# Tuning a minibinder against a DUF3151 family protein

The target is a DUF3151 family protein from Actinomycetota.

Target sequence: MHLASRIASGDDGARRLAVGLAPRSSLVWWACGISTNDEVARYAAFRVGYHRGLDSLRANGWRGSGFVRWTHPGNLGFLRCLLGVQFAAGLLGEVDEQERCRLFLLQLDPSGVPVEEAARFGETFR

Starting binder sequence: MREEFLKKMKKKLTPEQMEKLESYSDEEIKLILKLAEGASDEDLANLTIFFVVSGYIDEFVKKFN

The two are predicted to dock like this:
């Protein structure tokens, strides 16, 4: 009898199945990261969603200098994932990556991170 | 609110996914709408599908309540 009482893979399996239905959606990768308790897996999920969002921006003509504002609905998943990378990097002690993400978010939207978006990561920490 | 949301999702979700979504409480649906506030209908649908397939809505209610 193997250790069949391991349940964590079932939770990971359900999450993996769910993102597999929309693997190019940054918003789905964000939800995946938020639902994961493992610090490294959470970071990885946010990183994937961030990358997917960059691919989408570049496919639509973004060349690295235009604004990507929180007020545009299509940017929500990407910006949330980038914020997630900032937060997760800080938790893992990657302070230079954390600062880079913070500055990049301000470059993308000079109005700053909406208060309710930042607060959601604070609640997730708890 | 609930009725309009379910009508929108019926266009995007499979019947099986819709059946699961229709079992969600008003509190659960309110949270999905809050998390997707300002997002496109496609993003709302993708997030909703994530919840009905993954089953993580309970964990999100715990984290955001």
């Amino acid at each position: 009898m193997h250790l069949a009482s391991r349940i964590a893979s079932g939770d990971d399996g359900a999450r993996r199945l769910a993102v597999g239905l929309a693997p190019r959606s940054s918003l789905v990768w964000w939800a995946c990261g938020i639902s994961t308790n493992d610090e490294v897996a959470r970071y990885a999920a946010f990183r994937v969603g961030y990358h997917r969002g960059l691919d989408s921006l570049r496919a639509n003509g973004w060349r690295g200098s235009g604004f990507v504002r929180w007020t545009h609905p299509g940017n929500l998943g990407f910006l949330r994932c980038l914020l997630g990378v900032q937060f997760a990097a800080g938790l893992l002690g990657e302070v230079d990556e954390q600062e880079r993400c913070r500055l990049f978010l301000l470059q993308l939207d000079p109005s700053g991170v909406p208060v309710e978006e930042a607060a959601r990561f604070g609640e997730t920490f708890r | 609110m609930r009725e309009e949301f379910l009508k929108k999702m019926k266009k995007k979700l499979t019947p099986e996914q819709m059946e699961k979504l229709e079992s969600y409480s008003d509190e659960e649906i309110k949270l999905i709408l809050k998390l997707a506030e300002g997002a496109s209908d496609e993003d709302l649908a993708n997030l909703t599908i994530f919840f009905v397939v993954s089953g993580y809505i309970d964990e999100f209610v715990k984290k955001f309540n």

None of these binders has been made or assayed; every structure and binding effect is a prediction.

## Helices 4 and 5 of the binder

The first mutant changes the binder's Ser54 to Gly and Lys63 to Tyr, and is predicted to weaken binding. In the starting design, Ser54 grazes the target's Ala14 and Ala18, while Lys63 hydrogen-bonds to the backbone of target Ile34. The mutant cannot be placed reliably on the target, so its contacts offer no explanation. The starting design remains the parent, the best design so far and the basis of the next mutant.

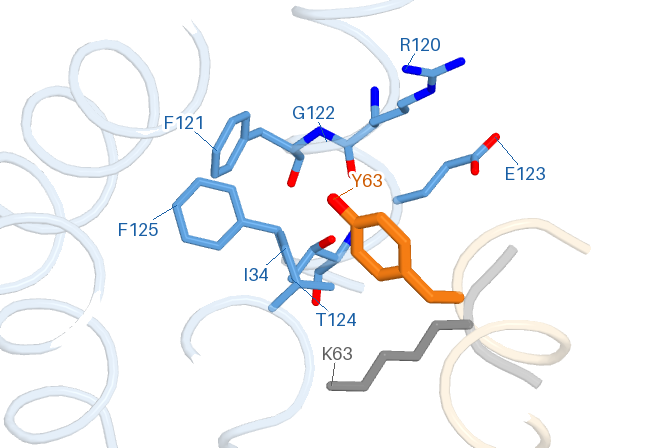
Lys63 to Tyr, laid onto the parent's pose near target Ile34, Arg120 and Thr124, with the old side chain gray, the new one orange and target residues blue. Dashes in these pictures mark polar contacts in a single prediction; the description keeps to bonds found in a majority of the models.

Combining Val53 to Glu, Asp58 to Asn, Glu59 to Lys and Lys63 to Tyr is predicted to boost binding. The pose shifts. Val53 lay against target Leu17, Ala18 and Leu21, of which Glu53 keeps only Leu17. Position 58 stays out of contact, but Lys59 reaches target Ser35 and hydrogen-bonds to its backbone, which Glu59 did not. Tyr63 gives up the lysine's bond to rest on target Thr124, and binder Asp43 gains a hydrogen bond to target Ser25. The credit cannot be divided, and all four mutations enter the new parent.

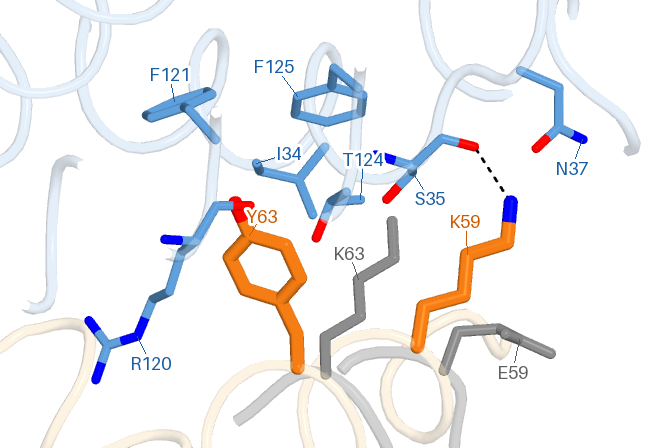
Lys63 to Tyr and Glu59 to Lys near target Ile34, Ser35 and Thr124, with the old binder laid onto the new pose.

## Contacts around target Trp30, Ala22 and Ser35

Leu35 to Pro, Ala39 to Gly, Asn46 to Thr and Glu53 to Asp are together predicted to diminish binding sharply. In the parent, these positions meet the target's Trp30, Leu27 (lightly), Ala22 and Leu17, respectively. No dependable pose emerges for the mutant. Proline is a plausible culprit, since it would disrupt the hydrogen bonding of helix 3 and remove a leucine from the tryptophan's side.

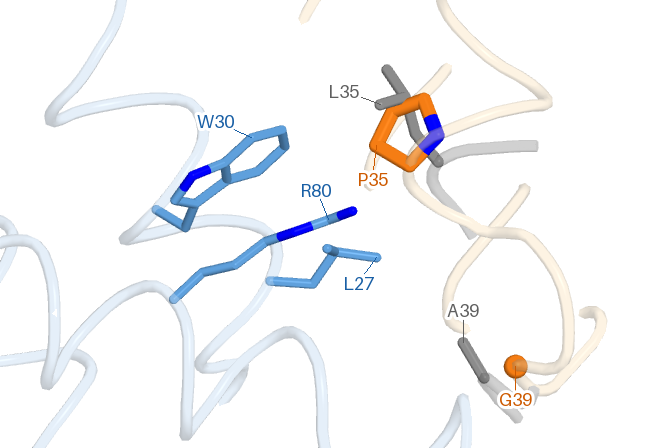
Leu35 to Pro and Ala39 to Gly, with target Leu27, Trp30 and Arg80.

With Asn46 to Asp and Lys59 to Glu, predicted binding again weakens greatly, and the binder's placement is uncertain. Both mutations introduce acids. A carboxylate may be unwelcome against the target's nonpolar Ala22, where Asn46 sits, and glutamate cannot donate the side-chain hydrogen bond that lysine can offer the backbone of target Ser35.

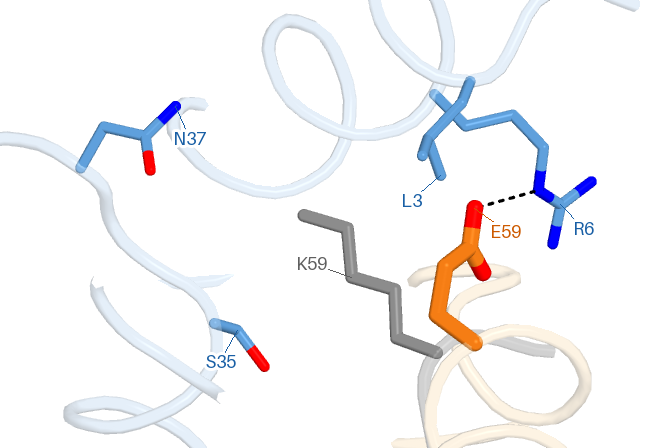
Lys59 to Glu, with target Arg6, Ser35 and Asn37.

## The two ends of the binder

Changing Lys12 to Tyr and Phe64 to Met is predicted to strengthen binding substantially. Position 12, in helix 1, has no lasting target contact before or after. Phe64 lay against target Trp30 and Arg120, and Met64 holds neither. Its neighbors engage instead: binder Tyr63 moves from target Thr124 to Trp30, while binder Lys62 meets target Arg120 and hydrogen-bonds to Thr124. Flexible methionine may let the end of helix 5 settle better, though a contribution from Tyr12 cannot be excluded. Both mutations pass into the parent.

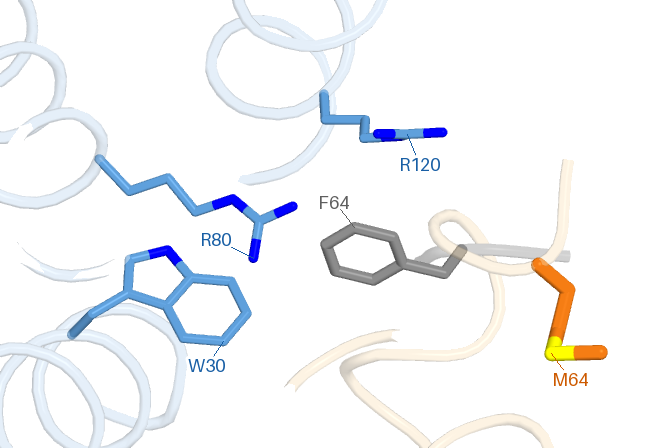
Phe64 to Met, with target Trp30, Arg80 and Arg120.

## The loop after helix 3 and the helices that follow

The next mutant carries Glu37 to Leu, Gly38 to Asp, Phe60 to Val and Lys62 to Asp, and is predicted to diminish binding greatly. The loop contacts hardly change: position 37 still lies on target Pro73, and position 38 still brushes Pro73 and Gly74. Helix 5 changes more. Phe60 spanned target Trp30, Ala31 and Ile34, but the smaller valine misses Ala31. Asp62 loses the lysine's hydrogen bonds to target Arg120 and Thr124. These losses seem the likelier cause.

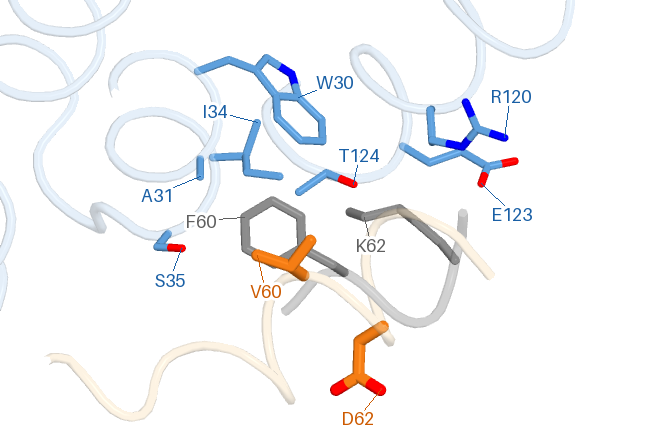
Phe60 to Val and Lys62 to Asp, with target Trp30, Ala31, Ile34, Arg120 and Thr124.

Pairing Asn46 to Gly with Thr48 to Val is predicted to weaken binding markedly. Asn46 rested on target Ala22, whereas glycine only skims Ala22 and Val28. Position 48 stays clear of the target with either side chain. Elsewhere, binder Phe50 loses target Leu17 and binder Lys62 loses its bond to target Thr124. The contacts do not reveal which mutation is responsible.

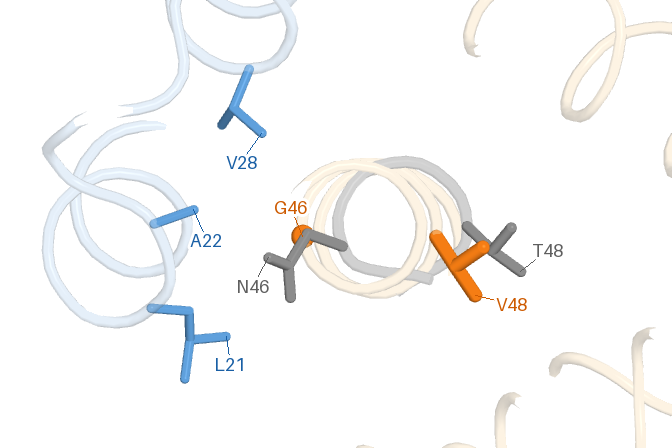
Asn46 to Gly and Thr48 to Val, with target Leu21, Ala22 and Val28.

## The patch around target Trp30 and Arg120

For Leu31 to Phe with Tyr63 to Lys, the prediction is much weaker binding. Binder Leu31 has no regular contact with the target, but Tyr63 lies against the target's Trp30, Arg80 and Arg120. An aromatic ring suits both tryptophan and the flat tips of arginines, whereas lysine would bring another positive charge. This is an inference from the parent, as the mutant has no trustworthy pose.

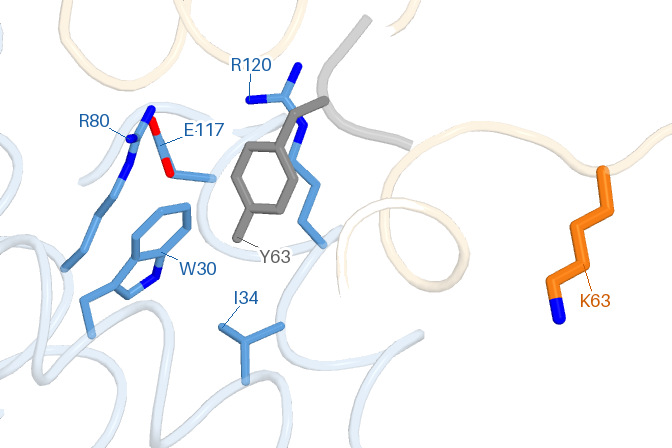
Tyr63 to Lys, laid onto the parent's pose beside target Trp30, Arg80 and Arg120.

Lys59 to Phe, together with Tyr63 to Lys, is also predicted to diminish binding severely. The mutant replaces the lysine beside target Ser35 with a bulky ring, and again its placement is unresolved. Two similar results with different partners cast suspicion on losing Tyr63, without isolating it.

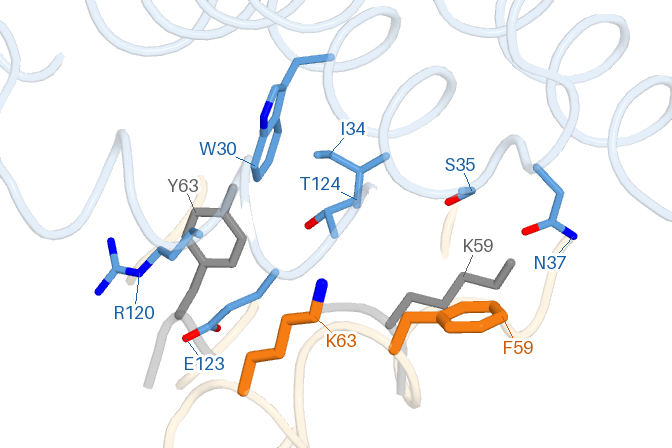
Tyr63 to Lys and Lys59 to Phe, laid onto the parent's pose near target Trp30, Ser35 and Arg120.

## Helix 4 and target Leu17, Leu21 and Ser25

A mutant with Glu37 to Gly, Asp43 to Val, Ile49 to Thr and Glu53 to Lys is predicted to weaken binding considerably. In the parent, Glu37 touches target Pro73, Asp43 hydrogen-bonds to target Ser25, and Ile49 and Glu53 cover target Leu21 and Leu17. Valine's side chain cannot make that bond, and threonine offers a leucine less nonpolar surface. With no reliable pose, neither explanation can be checked.

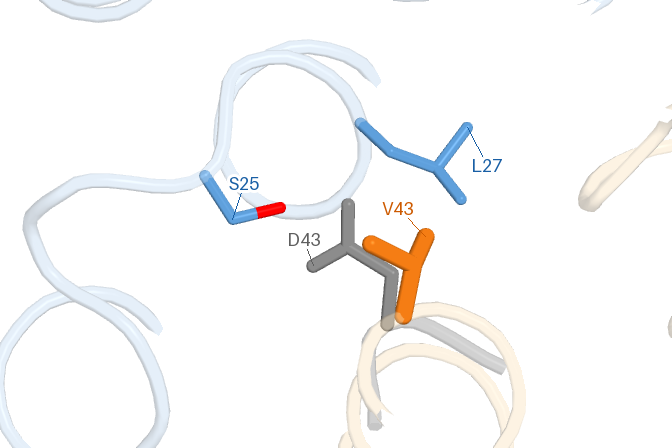
Asp43 to Val, laid onto the parent's pose next to target Ser25 and Leu27.

## Side chains facing target Ile34 and Leu17

Changing Phe60 to Leu and Tyr63 to Phe is predicted to diminish binding steeply. Leu60 merely brushes target Ile34, abandoning the Trp30 and Ala31 contacts of phenylalanine. Phe63 leaves target Arg80 but keeps Trp30 and Arg120 and spreads over Ile34, Phe121, Thr124 and Phe125. Binder Lys62 loses its bond to target Thr124. Wider contact at one position evidently need not improve the whole, and the poorer fit at position 60 may outweigh it.

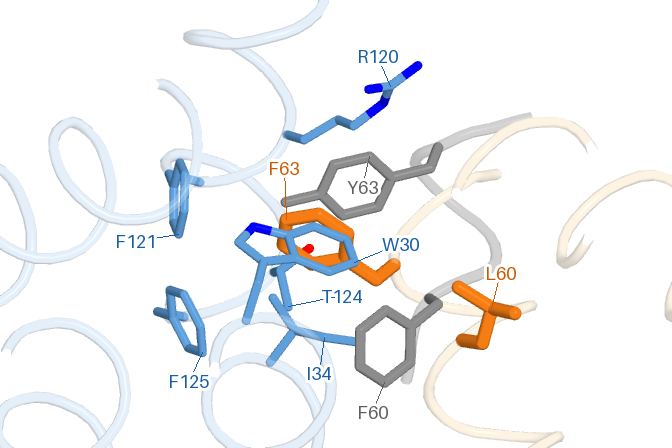
Tyr63 to Phe and Phe60 to Leu near target Trp30, Ile34 and Phe121, with the old binder laid onto the new pose.

Ser54 to Trp plus Phe60 to Trp is predicted to weaken binding heavily, and yields no clear pose. Ser54 sits just at the edge of target Leu17, and Phe60 already fits against target Trp30, Ala31 and Ile34. Either site may lack room for tryptophan's double ring.

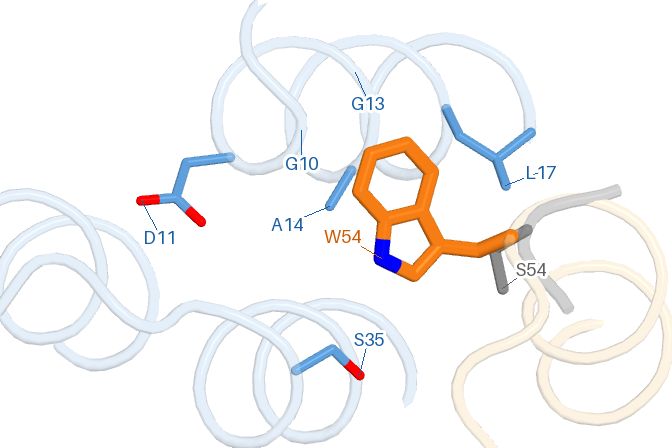
Ser54 to Trp, with target Gly10, Asp11, Ala14 and Leu17.

## Helix 4 along target Ala14 to Ala22

Asn46 to Gly and Ser54 to Gly, taken together, are predicted to boost binding. The pose shifts. Gly46 trades the asparagine's contact with target Ala22 for light touches on Ala18, Leu21, Ala22 and Val28, and position 54 moves from target Leu17 toward Gly10 and Ala14. Binder Tyr12 now reaches target Leu21, and binder Ile49 gains target Leu17, although binder Phe50 loses target Ala14, Leu17 and Cys32.

Removing both side chains may let helix 4 reseat itself. Each glycine appeared earlier in a mutant predicted to bind more weakly, so the benefit seems to depend on the accompanying residues. This mutant becomes the parent.

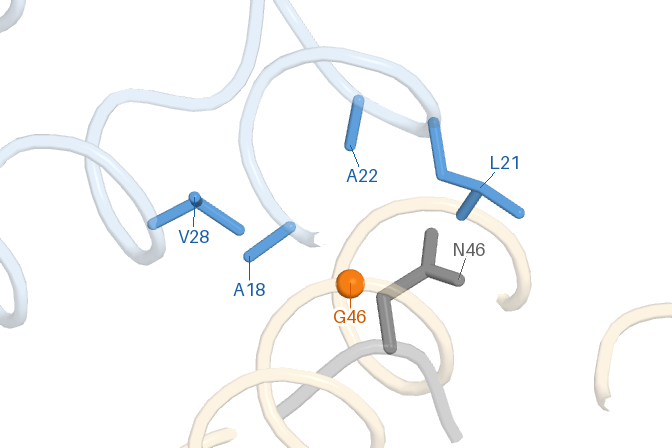
Asn46 to Gly, with target Ala18, Leu21, Ala22 and Val28.

The pair Glu42 to Ile and Val52 to Leu is predicted to diminish binding strongly. Glu42 lies on target Ala22, while isoleucine meets Leu21 instead. Position 52 remains out of contact, and binder Tyr63 loses target Thr124. These modest changes do not account for so large an effect.

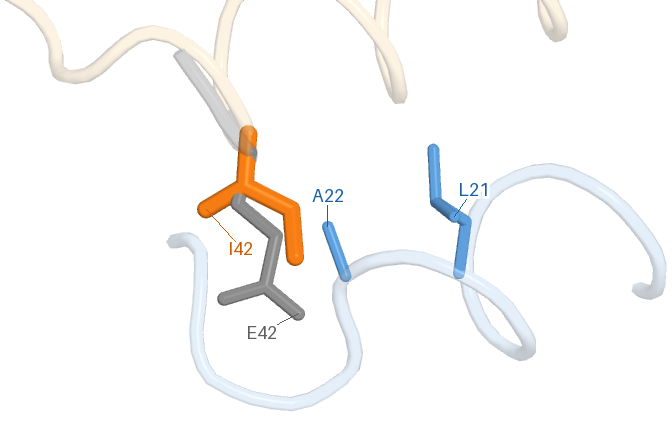
Glu42 to Ile, with target Leu21 and Ala22.

## The surface from target Leu27 to Arg120

Much weaker binding is predicted for Leu47 to Ala with Phe60 to Leu. Leu47 covers target Leu27, and Phe60 covers target Trp30, Ala31 and Ile34. The mutant cannot be positioned with any certainty, but shrinking both side chains probably leaves this nonpolar stretch poorly covered.

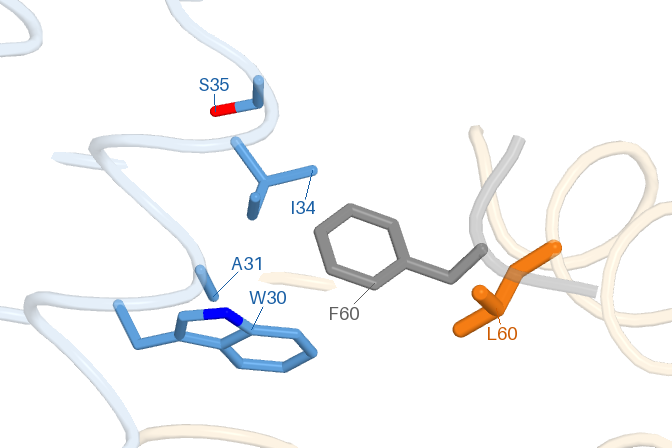
Phe60 to Leu, laid onto the parent's pose by target Trp30, Ala31 and Ile34.

Glu53 to Ser and Tyr63 to Gln are jointly predicted to weaken binding by a wide margin. Serine keeps target Ala14 but loses Leu17, perhaps for want of glutamate's longer carbon chain. Tyr63 touched target Trp30, Ile34, Arg120 and Thr124, and glutamine holds none of them. Binder Tyr56 also loses its hydrogen bonds to target Asp11 and Arg15, and binder Met64 its backbone bond to target Arg120, suggesting that helix 5 loosens broadly.

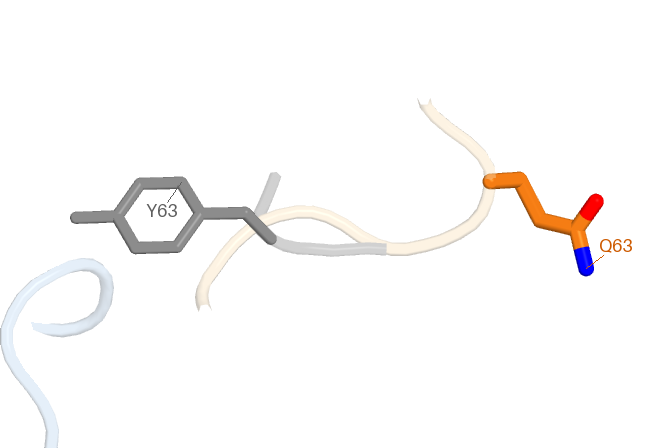
Tyr63 to Gln, with the old binder laid onto the new pose and no target residue close enough to draw.

Glu37 to Arg with Met64 to Phe is predicted to diminish binding substantially. Position 37 stays on target Pro73. Like the parent's methionine, Phe64 touches target Trp30 and Arg120, but it lacks the backbone hydrogen bond to Arg120. Binder Tyr63 leaves target Trp30 and Ile34 and picks up Glu123. As in the earlier exchange at position 64, phenylalanine seems to compete with Tyr63 for the tryptophan, although Arg37 may also matter.

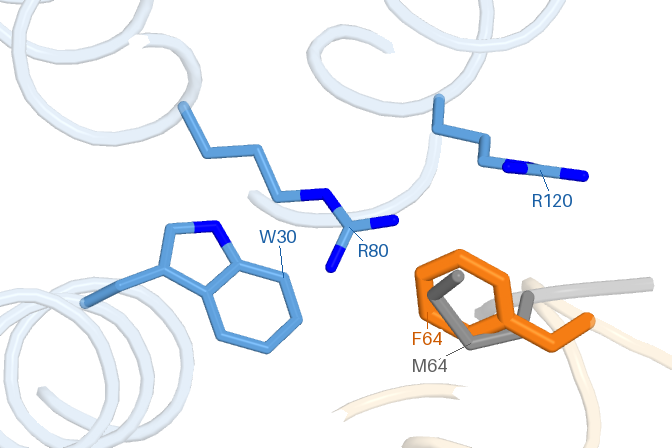
Met64 to Phe, with target Trp30, Arg80 and Arg120.

## Contacts near target Leu21 and Ser35

With Tyr12 to Val and Lys59 to Glu, the mutant is predicted to weaken binding. Valine only just reaches target Leu21, on which the longer tyrosine rested. Lys59 skimmed target Ile34 and Ser35, whereas Glu59 turns to target Arg6. Any attraction between those opposite charges apparently fails to offset the losses, which include binder Tyr63's contact with target Trp30. The parent is retained.

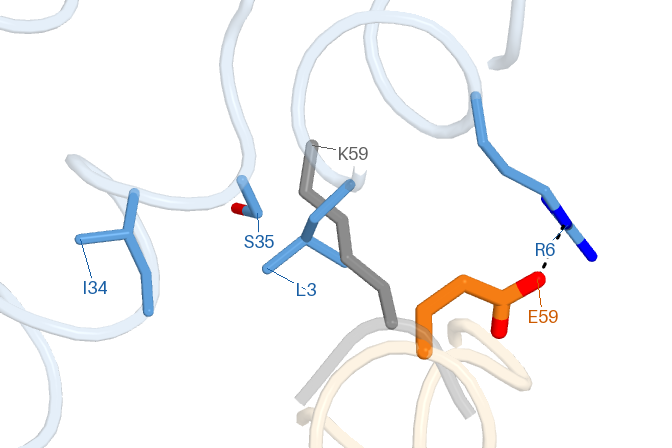
Lys59 to Glu, with target Arg6, Ile34 and Ser35.

## What the target wants from a binder

The best design is the parent with the paired glycines, which has a confidently modelled interface and is predicted to bind far more strongly than the start. It carries Lys12 to Tyr, Asn46 to Gly, Val53 to Glu, Ser54 to Gly, Asp58 to Asn, Glu59 to Lys, Lys63 to Tyr and Phe64 to Met.

Final binder sequence: MREEFLKKMKKYLTPEQMEKLESYSDEEIKLILKLAEGASDEDLAGLTIFFVEGGYINKFVKYMN

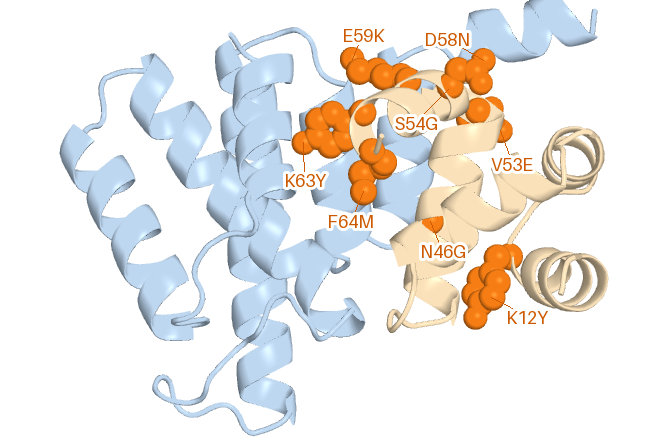
The whole final complex, with the target pale blue, the binder pale orange and side chains that differ from the start shown as orange spheres.

The predictions favor nonpolar and aromatic cover over target Trp30, Ala31 and Ile34, supplied by binder Leu35, Phe50, Phe60, Tyr63 and Met64. Position 60 appears to need phenylalanine's size, since mutants with valine, leucine or tryptophan all fare far worse. Tyrosine at 63 and flexible methionine at 64 also reach target Arg120, with backbone hydrogen bonds.

Along helix 4, they favor Leu47 on target Leu27, and Ile49 and Glu53 over target Leu17, with Ile49 and binder Tyr12 covering Leu21. Glycines at 46 and 54 are favored as a pair. Polar anchors come from binder Asp43, bonded to target Ser25, and binder Tyr56, bonded to target Asp11 and Arg15.

The predictions argue against proline in helix 3, tryptophan at 54, acids at 59 and 62, smaller side chains at the nonpolar contacts, and lysine or glutamine in place of Tyr63. Because every mutant combines several mutations, these preferences are inferred from combinations and may change with the pose.